The target is a HutD family protein from Burkholderiaceae.

Target sequence: MSPTLIRGAALVASPWKNGGGITREVASCAYEWRVSIADIDRDGPFSRFDGIDRLLIVLDGAGMTLGAGVLGEFDVASFPGEAPVTAHLANGPVRVFNLMTYRGAARASVDIVRAPGRRTLAADTVLLLCAQGSVEVQAGPACIALTPLDTLRIDRTNPVEIAIEGDGVLVCTSLDTEADS

Starting nanobody, numbered sequentially along the chain: QVQLQESGGGLVQPGGSLRLSCAASGRTPRNAIMGWFRQAPGKGREFVASISWDGGSTDYTDSVKGRFTISRDNAKNTMYLQMNNLKPEDTATYYCARDDFGSYYNSAAGYHHWGQGTQVTVSS

All structures and binding outcomes here are computer predictions, not measurements.

## Positions 27 and 101

The first candidate changes binder arginine 27 to tyrosine and phenylalanine 101 to isoleucine. Arg27, in CDR1, hydrogen-bonds through its backbone to target Tyr31. Phe101, in CDR3, nestles among target Trp33, Arg34, Ile52, Met100 and Tyr102. Should I prioritize this pair?

Result: No, predicted binding falls sharply. The model cannot place the nanobody reliably. Isoleucine may fill the ring's largely hydrophobic site poorly, though either substitution could be responsible.

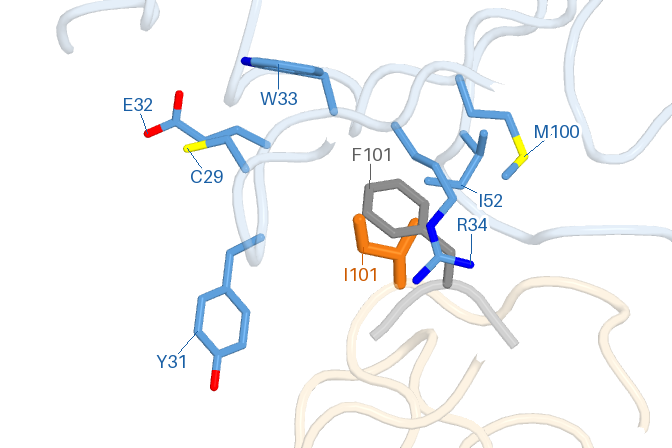
Phenylalanine 101 to isoleucine, with the old side chain gray, the new one orange and target residues, including Trp33, Arg34, Ile52 and Met100, blue. Dashes in these pictures mark polar contacts in a single prediction; the text follows the consensus of the predictions, so the two can differ.

## Positions 26 and 103

Binder glycine 26, which grazes target Tyr31, changes to valine, and serine 103, which hydrogen-bonds to target Arg34, to isoleucine. What does this do to the interaction?

Result: It loosens greatly in the prediction, leaving no dependable docking. Isoleucine's side chain cannot replace serine's hydrogen bond, and valine may restrict a backbone that needs glycine's flexibility.

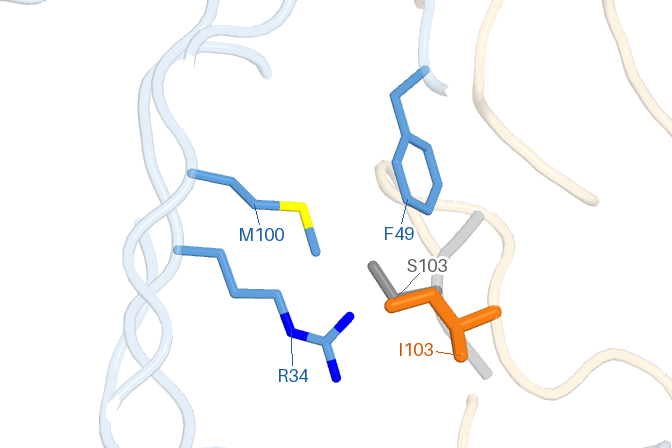
Serine 103 to isoleucine, with target Arg34, Phe49 and Met100.

## Positions 100 and 101

Here binder aspartate 100 goes to isoleucine and phenylalanine 101 to asparagine. Asp100 hydrogen-bonds to the backbone of target Tyr31 and, through its own backbone, to target Tyr102, while Phe101 fills the neighboring hydrophobic site. Is the variant worth synthesizing for tighter binding?

Result: No, it is predicted to bind far worse. No trustworthy complex emerges, perhaps because each position receives the opposite of the chemistry its contacts call for.

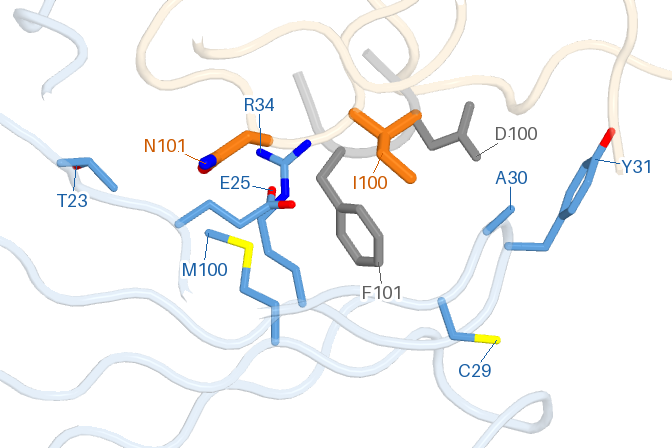
Aspartate 100 to isoleucine and phenylalanine 101 to asparagine, overlaid on the parent's pose near target Tyr31, Arg34 and Met100.

## Positions 104 and 105

In CDR3, tyrosine 104 changes to glutamate and tyrosine 105 to threonine. The first ring rests against target Ser14, Thr23 and Arg34, the second against target Trp16 and Lys17. Is this variant a weaker or stronger partner?

Result: Stronger, by prediction, and it becomes the parent sequence. Glu104 forms a backbone-to-backbone hydrogen bond with target Lys17 and also bonds to target Ser47. Thr105 touches target Ser14 and hydrogen-bonds to the backbone of target Pro15. Binder Ser107 loses its bond to Ser14, but smaller polar residues may let the two loops align better overall.

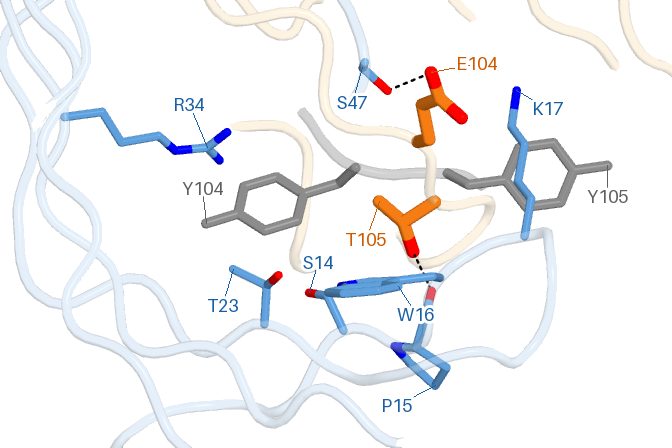
Tyrosine 104 to glutamate and tyrosine 105 to threonine, with target Ser14, Pro15, Trp16, Lys17 and Ser47.

## Positions 102 and 113

This candidate takes binder glycine 102 to glutamate and histidine 113 to phenylalanine. Gly102 brushes target Phe49, and His113 leans on target Ala30. Does the pair deserve priority?

Result: No, modelled binding drops steeply, and the nanobody's position becomes uncertain. There may be no room for glutamate beside binder Phe101, although the substitution at 113 could also matter.

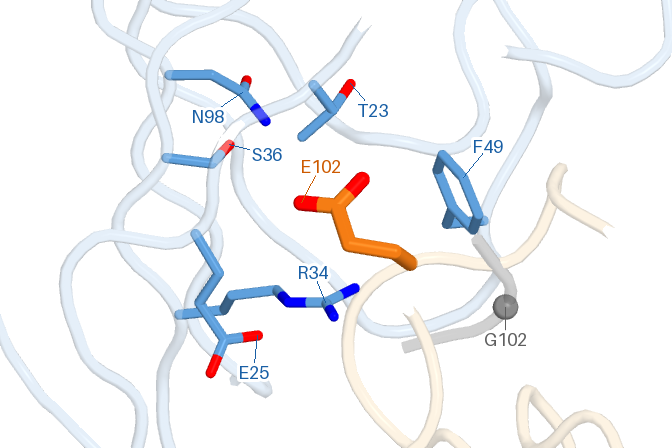
Glycine 102 to glutamate, overlaid on the parent's pose near target Arg34, Ser36, Phe49 and Asn98.

## Position 110

Glycine 110, in the binder's CDR3, changes to methionine. The glycine makes only glancing contact with target Ser14 and Arg34. How does the interaction respond?

Result: It tightens in the model, and Met110 joins the parent sequence. The long, flexible side chain lies across target Ser14, Thr23, Glu25 and Arg34, probably filling space that glycine leaves empty. Binder Ser107 also regains its bond to target Ser14, and binder Asp54 no longer sits near the like-charged target Asp50.

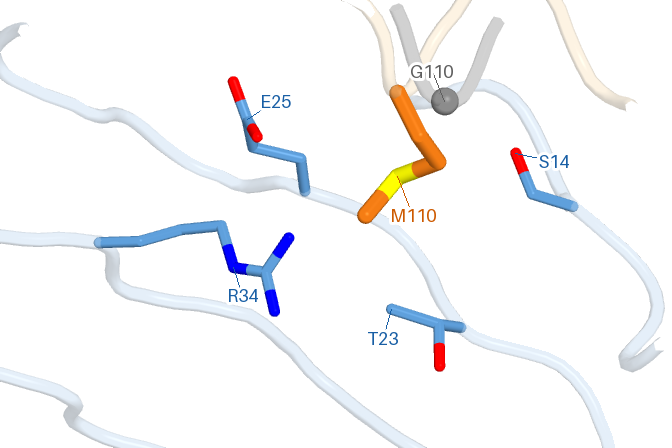
Glycine 110 to methionine, with target Ser14, Thr23, Glu25 and Arg34.

## Positions 101 and 107

Binder phenylalanine 101, in its site by target Trp33 and Met100, changes to leucine. Serine 107, which touches and hydrogen-bonds to target Ser14, changes to tryptophan. If I want tighter binding, should I make this one?

Result: No, it is expected to bind much worse, and the model finds no convincing arrangement. Leucine lacks the ring's broad, flat face, and tryptophan may crowd Ser14. Either could explain the loss.

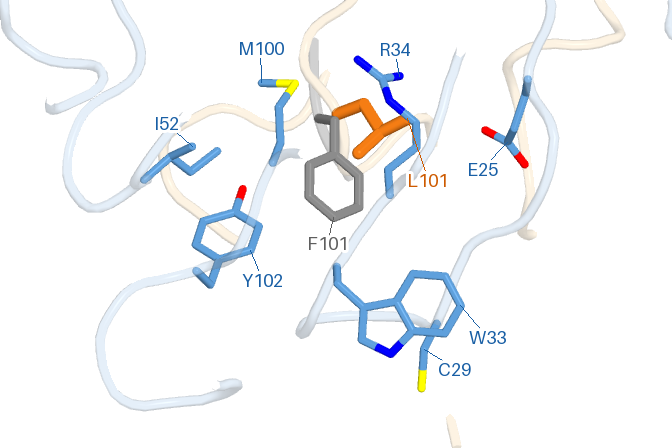
Phenylalanine 101 to leucine, overlaid on the parent's pose among target Trp33, Arg34, Ile52, Met100 and Tyr102.

## Position 29

In CDR1, proline 29 sits against target Tyr31 and Tyr102. Does changing proline 29 to threonine make a weaker or stronger partner?

Result: Apparently neither, in the prediction, so the parent keeps proline. Thr29 touches and hydrogen-bonds to target Tyr102, and binder Arg27 picks up contact with target Tyr31. Two salt bridges disappear, binder Arg30 to target Asp50 and binder Asp59 to target Lys17, so gains and losses may cancel.

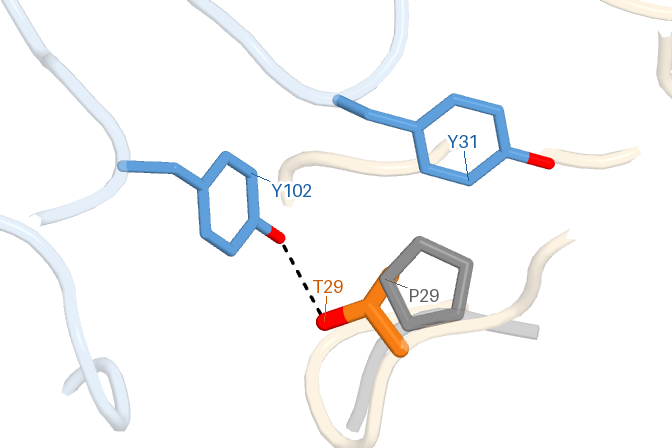
Proline 29 to threonine, with target Tyr31 and Tyr102.

## Positions 31 and 106

Binder asparagine 31 changes to serine and asparagine 106 to tyrosine. Asn31 touches target Phe49 and hydrogen-bonds to target Tyr102 and the backbone of target Asp50. Asn106 rests on target Lys17. Should I move this candidate up the queue?

Result: There is no particular reason to; predicted binding is about the same, and the parent stands. Ser31 keeps the Phe49 and Asp50 contacts but drops the Tyr102 bond. Tyr106 still meets Lys17, which gains a salt bridge with binder Glu104, possibly offsetting that loss.

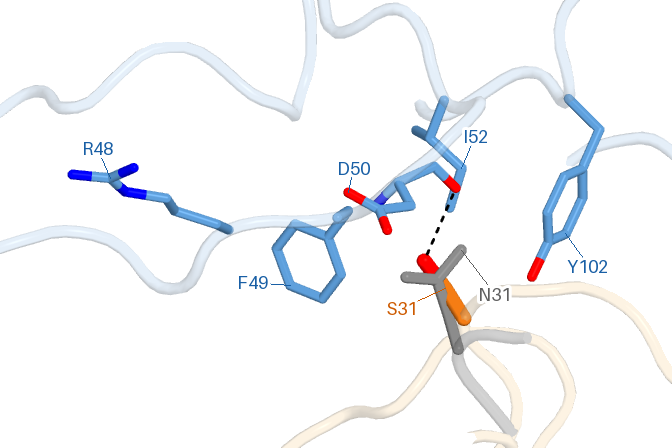
Asparagine 31 to serine, with target Phe49, Asp50 and Tyr102.

## Positions 31 and 106 again

Now binder asparagine 31 goes to glycine and asparagine 106 to serine, replacing the side chains that meet target Phe49, Asp50, Tyr102 and Lys17. What happens to the interaction?

Result: It is predicted to loosen a great deal. Gly31 makes only a backbone bond to target Tyr102, Ser106 hardly reaches target Lys17, and binder Arg30 loses its packing against target Asp50. Shrinking both residues probably removes too much contact.

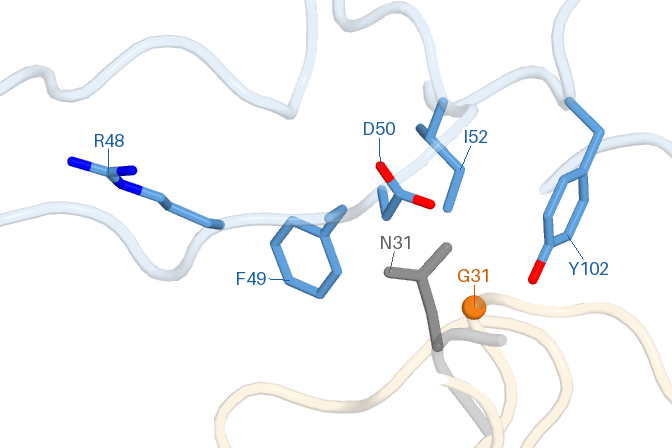
Asparagine 31 to glycine, with target Phe49, Asp50 and Tyr102.

## Position 101

The sole substitution is binder phenylalanine 101 to glutamate, replacing the ring held by target Trp33, Arg34, Ile52, Met100 and Tyr102. Is it worth synthesizing?

Result: No, computed binding is far worse, with no credible docking. Burying a charge here is probably costly, even with Arg34 nearby. This substitution alone is enough to cause the drop, and the other candidates lacking the ring also fit a need for an aromatic anchor.

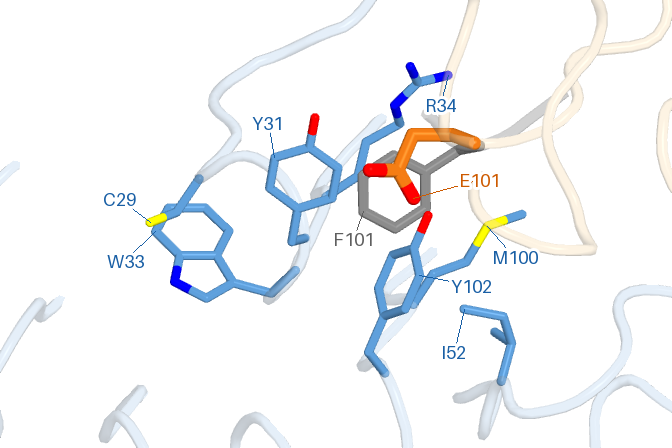
Phenylalanine 101 to glutamate, with target Trp33, Arg34, Ile52, Met100 and Tyr102.

## Positions 30 and 105

Binder arginine 30, salt-bridged to target Asp50, changes to histidine. Threonine 105, bonded to the backbone of target Pro15, changes to tryptophan. Is the variant a weaker or stronger partner?

Result: Weaker, the model suggests. His30 touches Asp50 without a salt bridge, and Trp105 trades its predecessor's hydrogen bond for contact with target Trp16 and Thr23. Binder Ser103 loses its bond to target Arg34, and binder Met110 leaves Thr23. The added bulk seems not to repay the lost polar contacts.

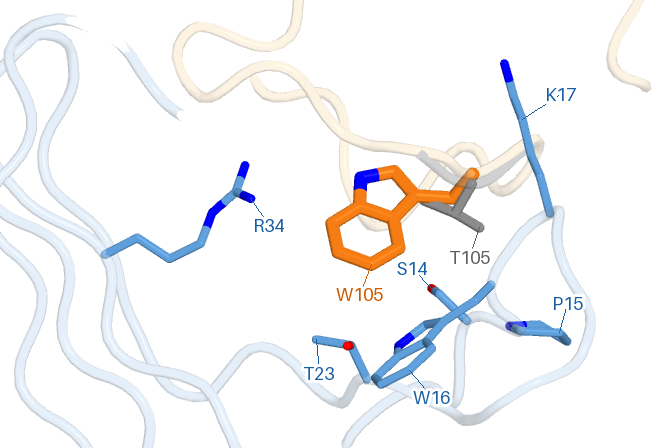
Threonine 105 to tryptophan, with target Pro15, Trp16, Thr23 and Arg34.

## Positions 104 and 105 again

Binder glutamate 104 goes to leucine and threonine 105 to isoleucine. They hydrogen-bond to the backbones of target Lys17 and Pro15, respectively. Should I prioritize this candidate?

Result: No, predicted binding falls a long way. Both bonds vanish: Leu104 only skims target Ser47, while Ile105 lies against target Ser14 and Trp16. Binder Ser103, Asn106 and Ser107 also lose contacts, suggesting that the hydrophobic pair shifts this stretch of CDR3.

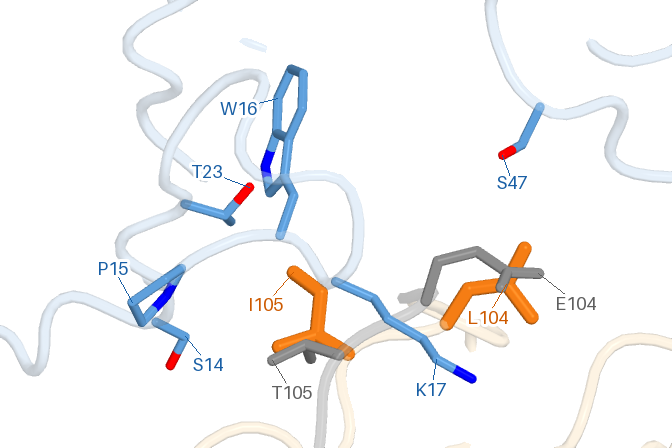
Glutamate 104 to leucine and threonine 105 to isoleucine, with target Ser14, Pro15, Trp16, Lys17 and Ser47.

## Position 104

Binder Glu104 pairs backbone to backbone with target Lys17. What does changing glutamate 104 to glutamine do to the interaction?

Result: Nothing notable; the modelled interaction holds, and the parent keeps glutamate. Gln104 preserves the backbone bond, though binder Met110 loses its packing against target Arg34. The negative charge seems dispensable here.

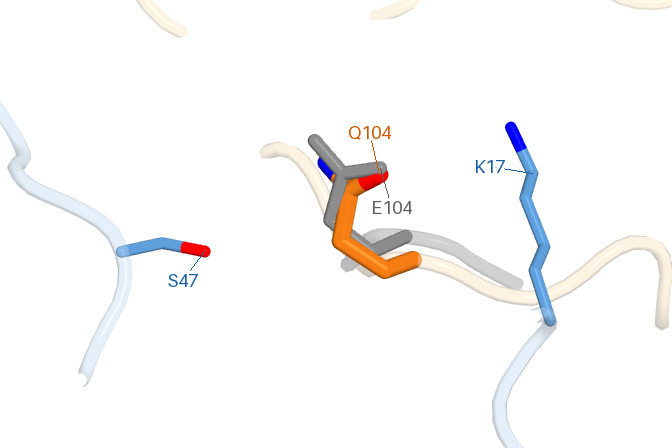
Glutamate 104 to glutamine, with target Lys17 and Ser47.

## Positions 98 and 106

In CDR3, arginine 98 changes to leucine and asparagine 106 to tyrosine. Arg98 touches and hydrogen-bonds to target Tyr31, and Asn106 lies against target Lys17. Is this one worth making for tighter binding?

Result: Yes, it is predicted to bind better, and both substitutions enter the parent sequence. Leu98 scarcely meets Tyr31, and Tyr106 stays on Lys17. However, binder Val2 gains a backbone bond to Tyr31, while binder Asp100 gains packing against Tyr31 and a salt bridge with target Arg34. The benefit may come through these neighbors, but neither substitution is tested alone.

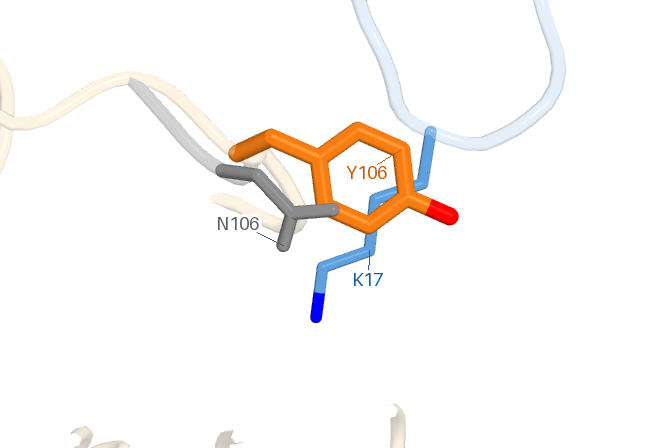
Asparagine 106 to tyrosine, with target Lys17.

## Position 98

Binder Leu98 has only a light contact with target Tyr31. Does changing leucine 98 to threonine give a weaker or stronger partner?

Result: Much weaker, by prediction. Thr98 has no lasting target contact. Binder Asp100 loses its bond to the Tyr31 backbone and its salt bridge with target Arg34, and binder Met110 loses a backbone bond to Arg34. Position 98 probably shapes CDR3, which a short, branched side chain may support poorly.

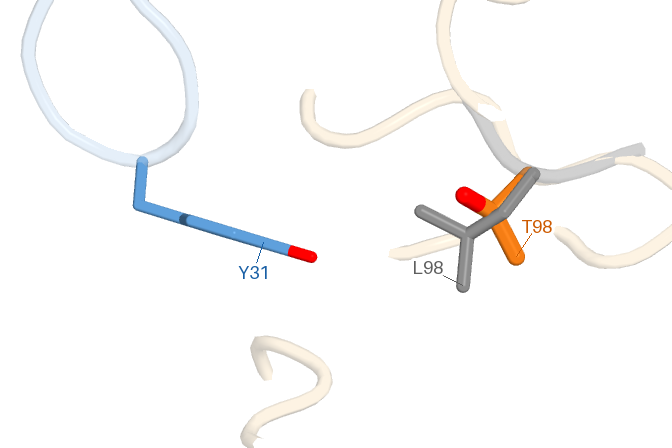
Leucine 98 to threonine, with target Tyr31.

## Positions 98 and 107

Binder leucine 98, at the edge of target Tyr31, changes to phenylalanine. Serine 107, hydrogen-bonded to target Ser14, changes to valine. Should this candidate get priority?

Result: No, expected binding drops heavily. Phe98 still only grazes Tyr31, and Val107 touches Ser14 without bonding to it. Binder Val2 loses packing against Tyr31, and binder Asp100 and Met110 each lose a contact with target Arg34. A disturbed loop, the missing hydroxyl or both may be responsible.

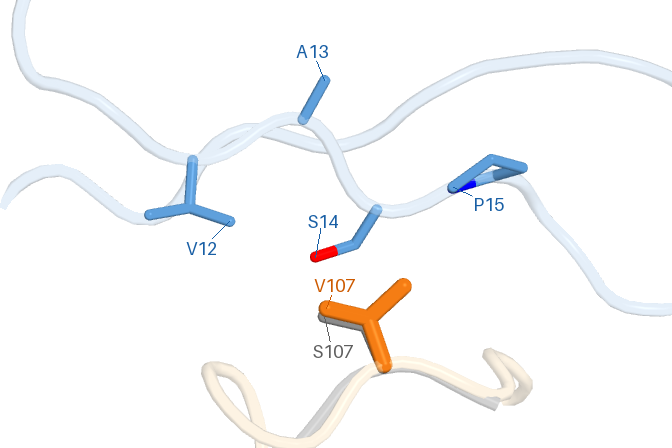
Serine 107 to valine, with target Val12, Ala13, Ser14 and Pro15.

## Positions 107 and 110

Binder serine 107 goes to histidine and methionine 110 to isoleucine. Ser107 bonds to target Ser14, while Met110 spans target Ser14, Thr23, Glu25 and Arg34. How does the interaction change?

Result: It loosens in the model. His107 touches target Val12 and Ser14 but makes no hydrogen bond. Ile110 keeps a backbone bond to Arg34 yet lies against only Ser14, probably lacking methionine's reach. A new contact between binder Gln1 and target Tyr31 apparently cannot compensate.

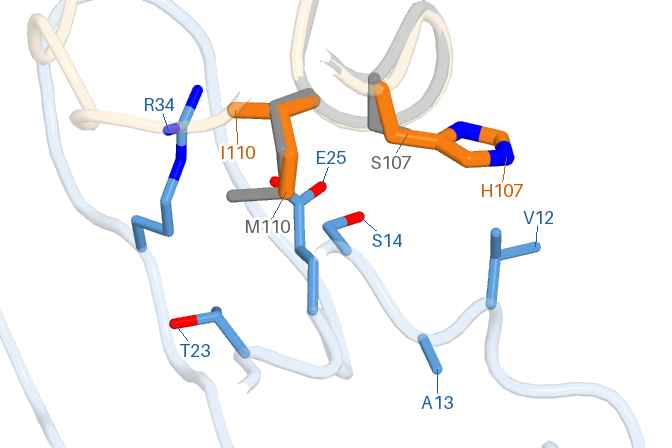
Serine 107 to histidine and methionine 110 to isoleucine, with target Val12, Ser14, Thr23, Glu25 and Arg34.

## What this target wants

The best design carries Leu98, Glu104, Thr105, Tyr106 and Met110, all in CDR3. It has a confidently modelled interface and is predicted to bind far better than the starting nanobody.

Final sequence: QVQLQESGGGLVQPGGSLRLSCAASGRTPRNAIMGWFRQAPGKGREFVASISWDGGSTDYTDSVKGRFTISRDNAKNTMYLQMNNLKPEDTATYYCALDDFGSETYSAAMYHHWGQGTQVTVSS

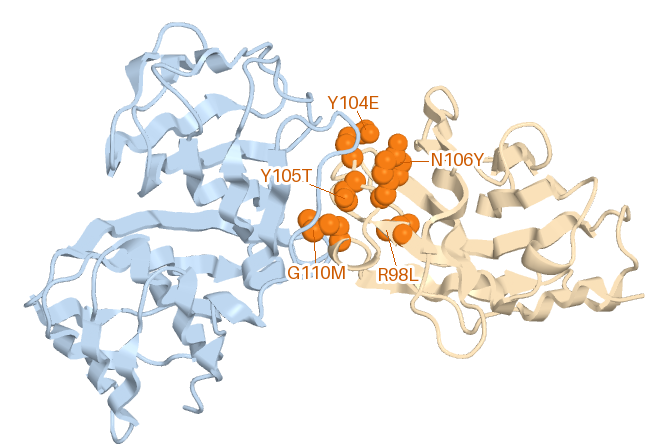
The final complex, with the target pale blue, the binder pale orange and side chains that differ from the start as orange spheres.

The predictions favor binder Phe101 as the anchor among target Trp33, Arg34, Ile52, Met100 and Tyr102. Around it, binder Asp99, Asp100 and Ser103 give target Arg34 acidic and hydrogen-bonding partners. Methionine's long side chain suits binder position 110, and leucine appears to support the loop from 98.

Along the target loop from Ser14 to Lys17, the predictions favor polar binder residues: glutamate or glutamine at 104, threonine at 105 and serine at 107, with Tyr106 resting on Lys17. In CDR1, position 29 accepts proline or threonine, and position 31 seems to need a small polar side chain reaching target Phe49 and Asp50.

On the binder, the clearest things to avoid are glutamate at 101 and threonine at 98. Paired substitutions also argue, less directly, against other replacements of Phe101, giving up Gly102, shrinking 31 and 106 together, and putting bulky or hydrophobic residues in place of the hydrogen-bonding ones at 100, 103, 104, 105 and 107.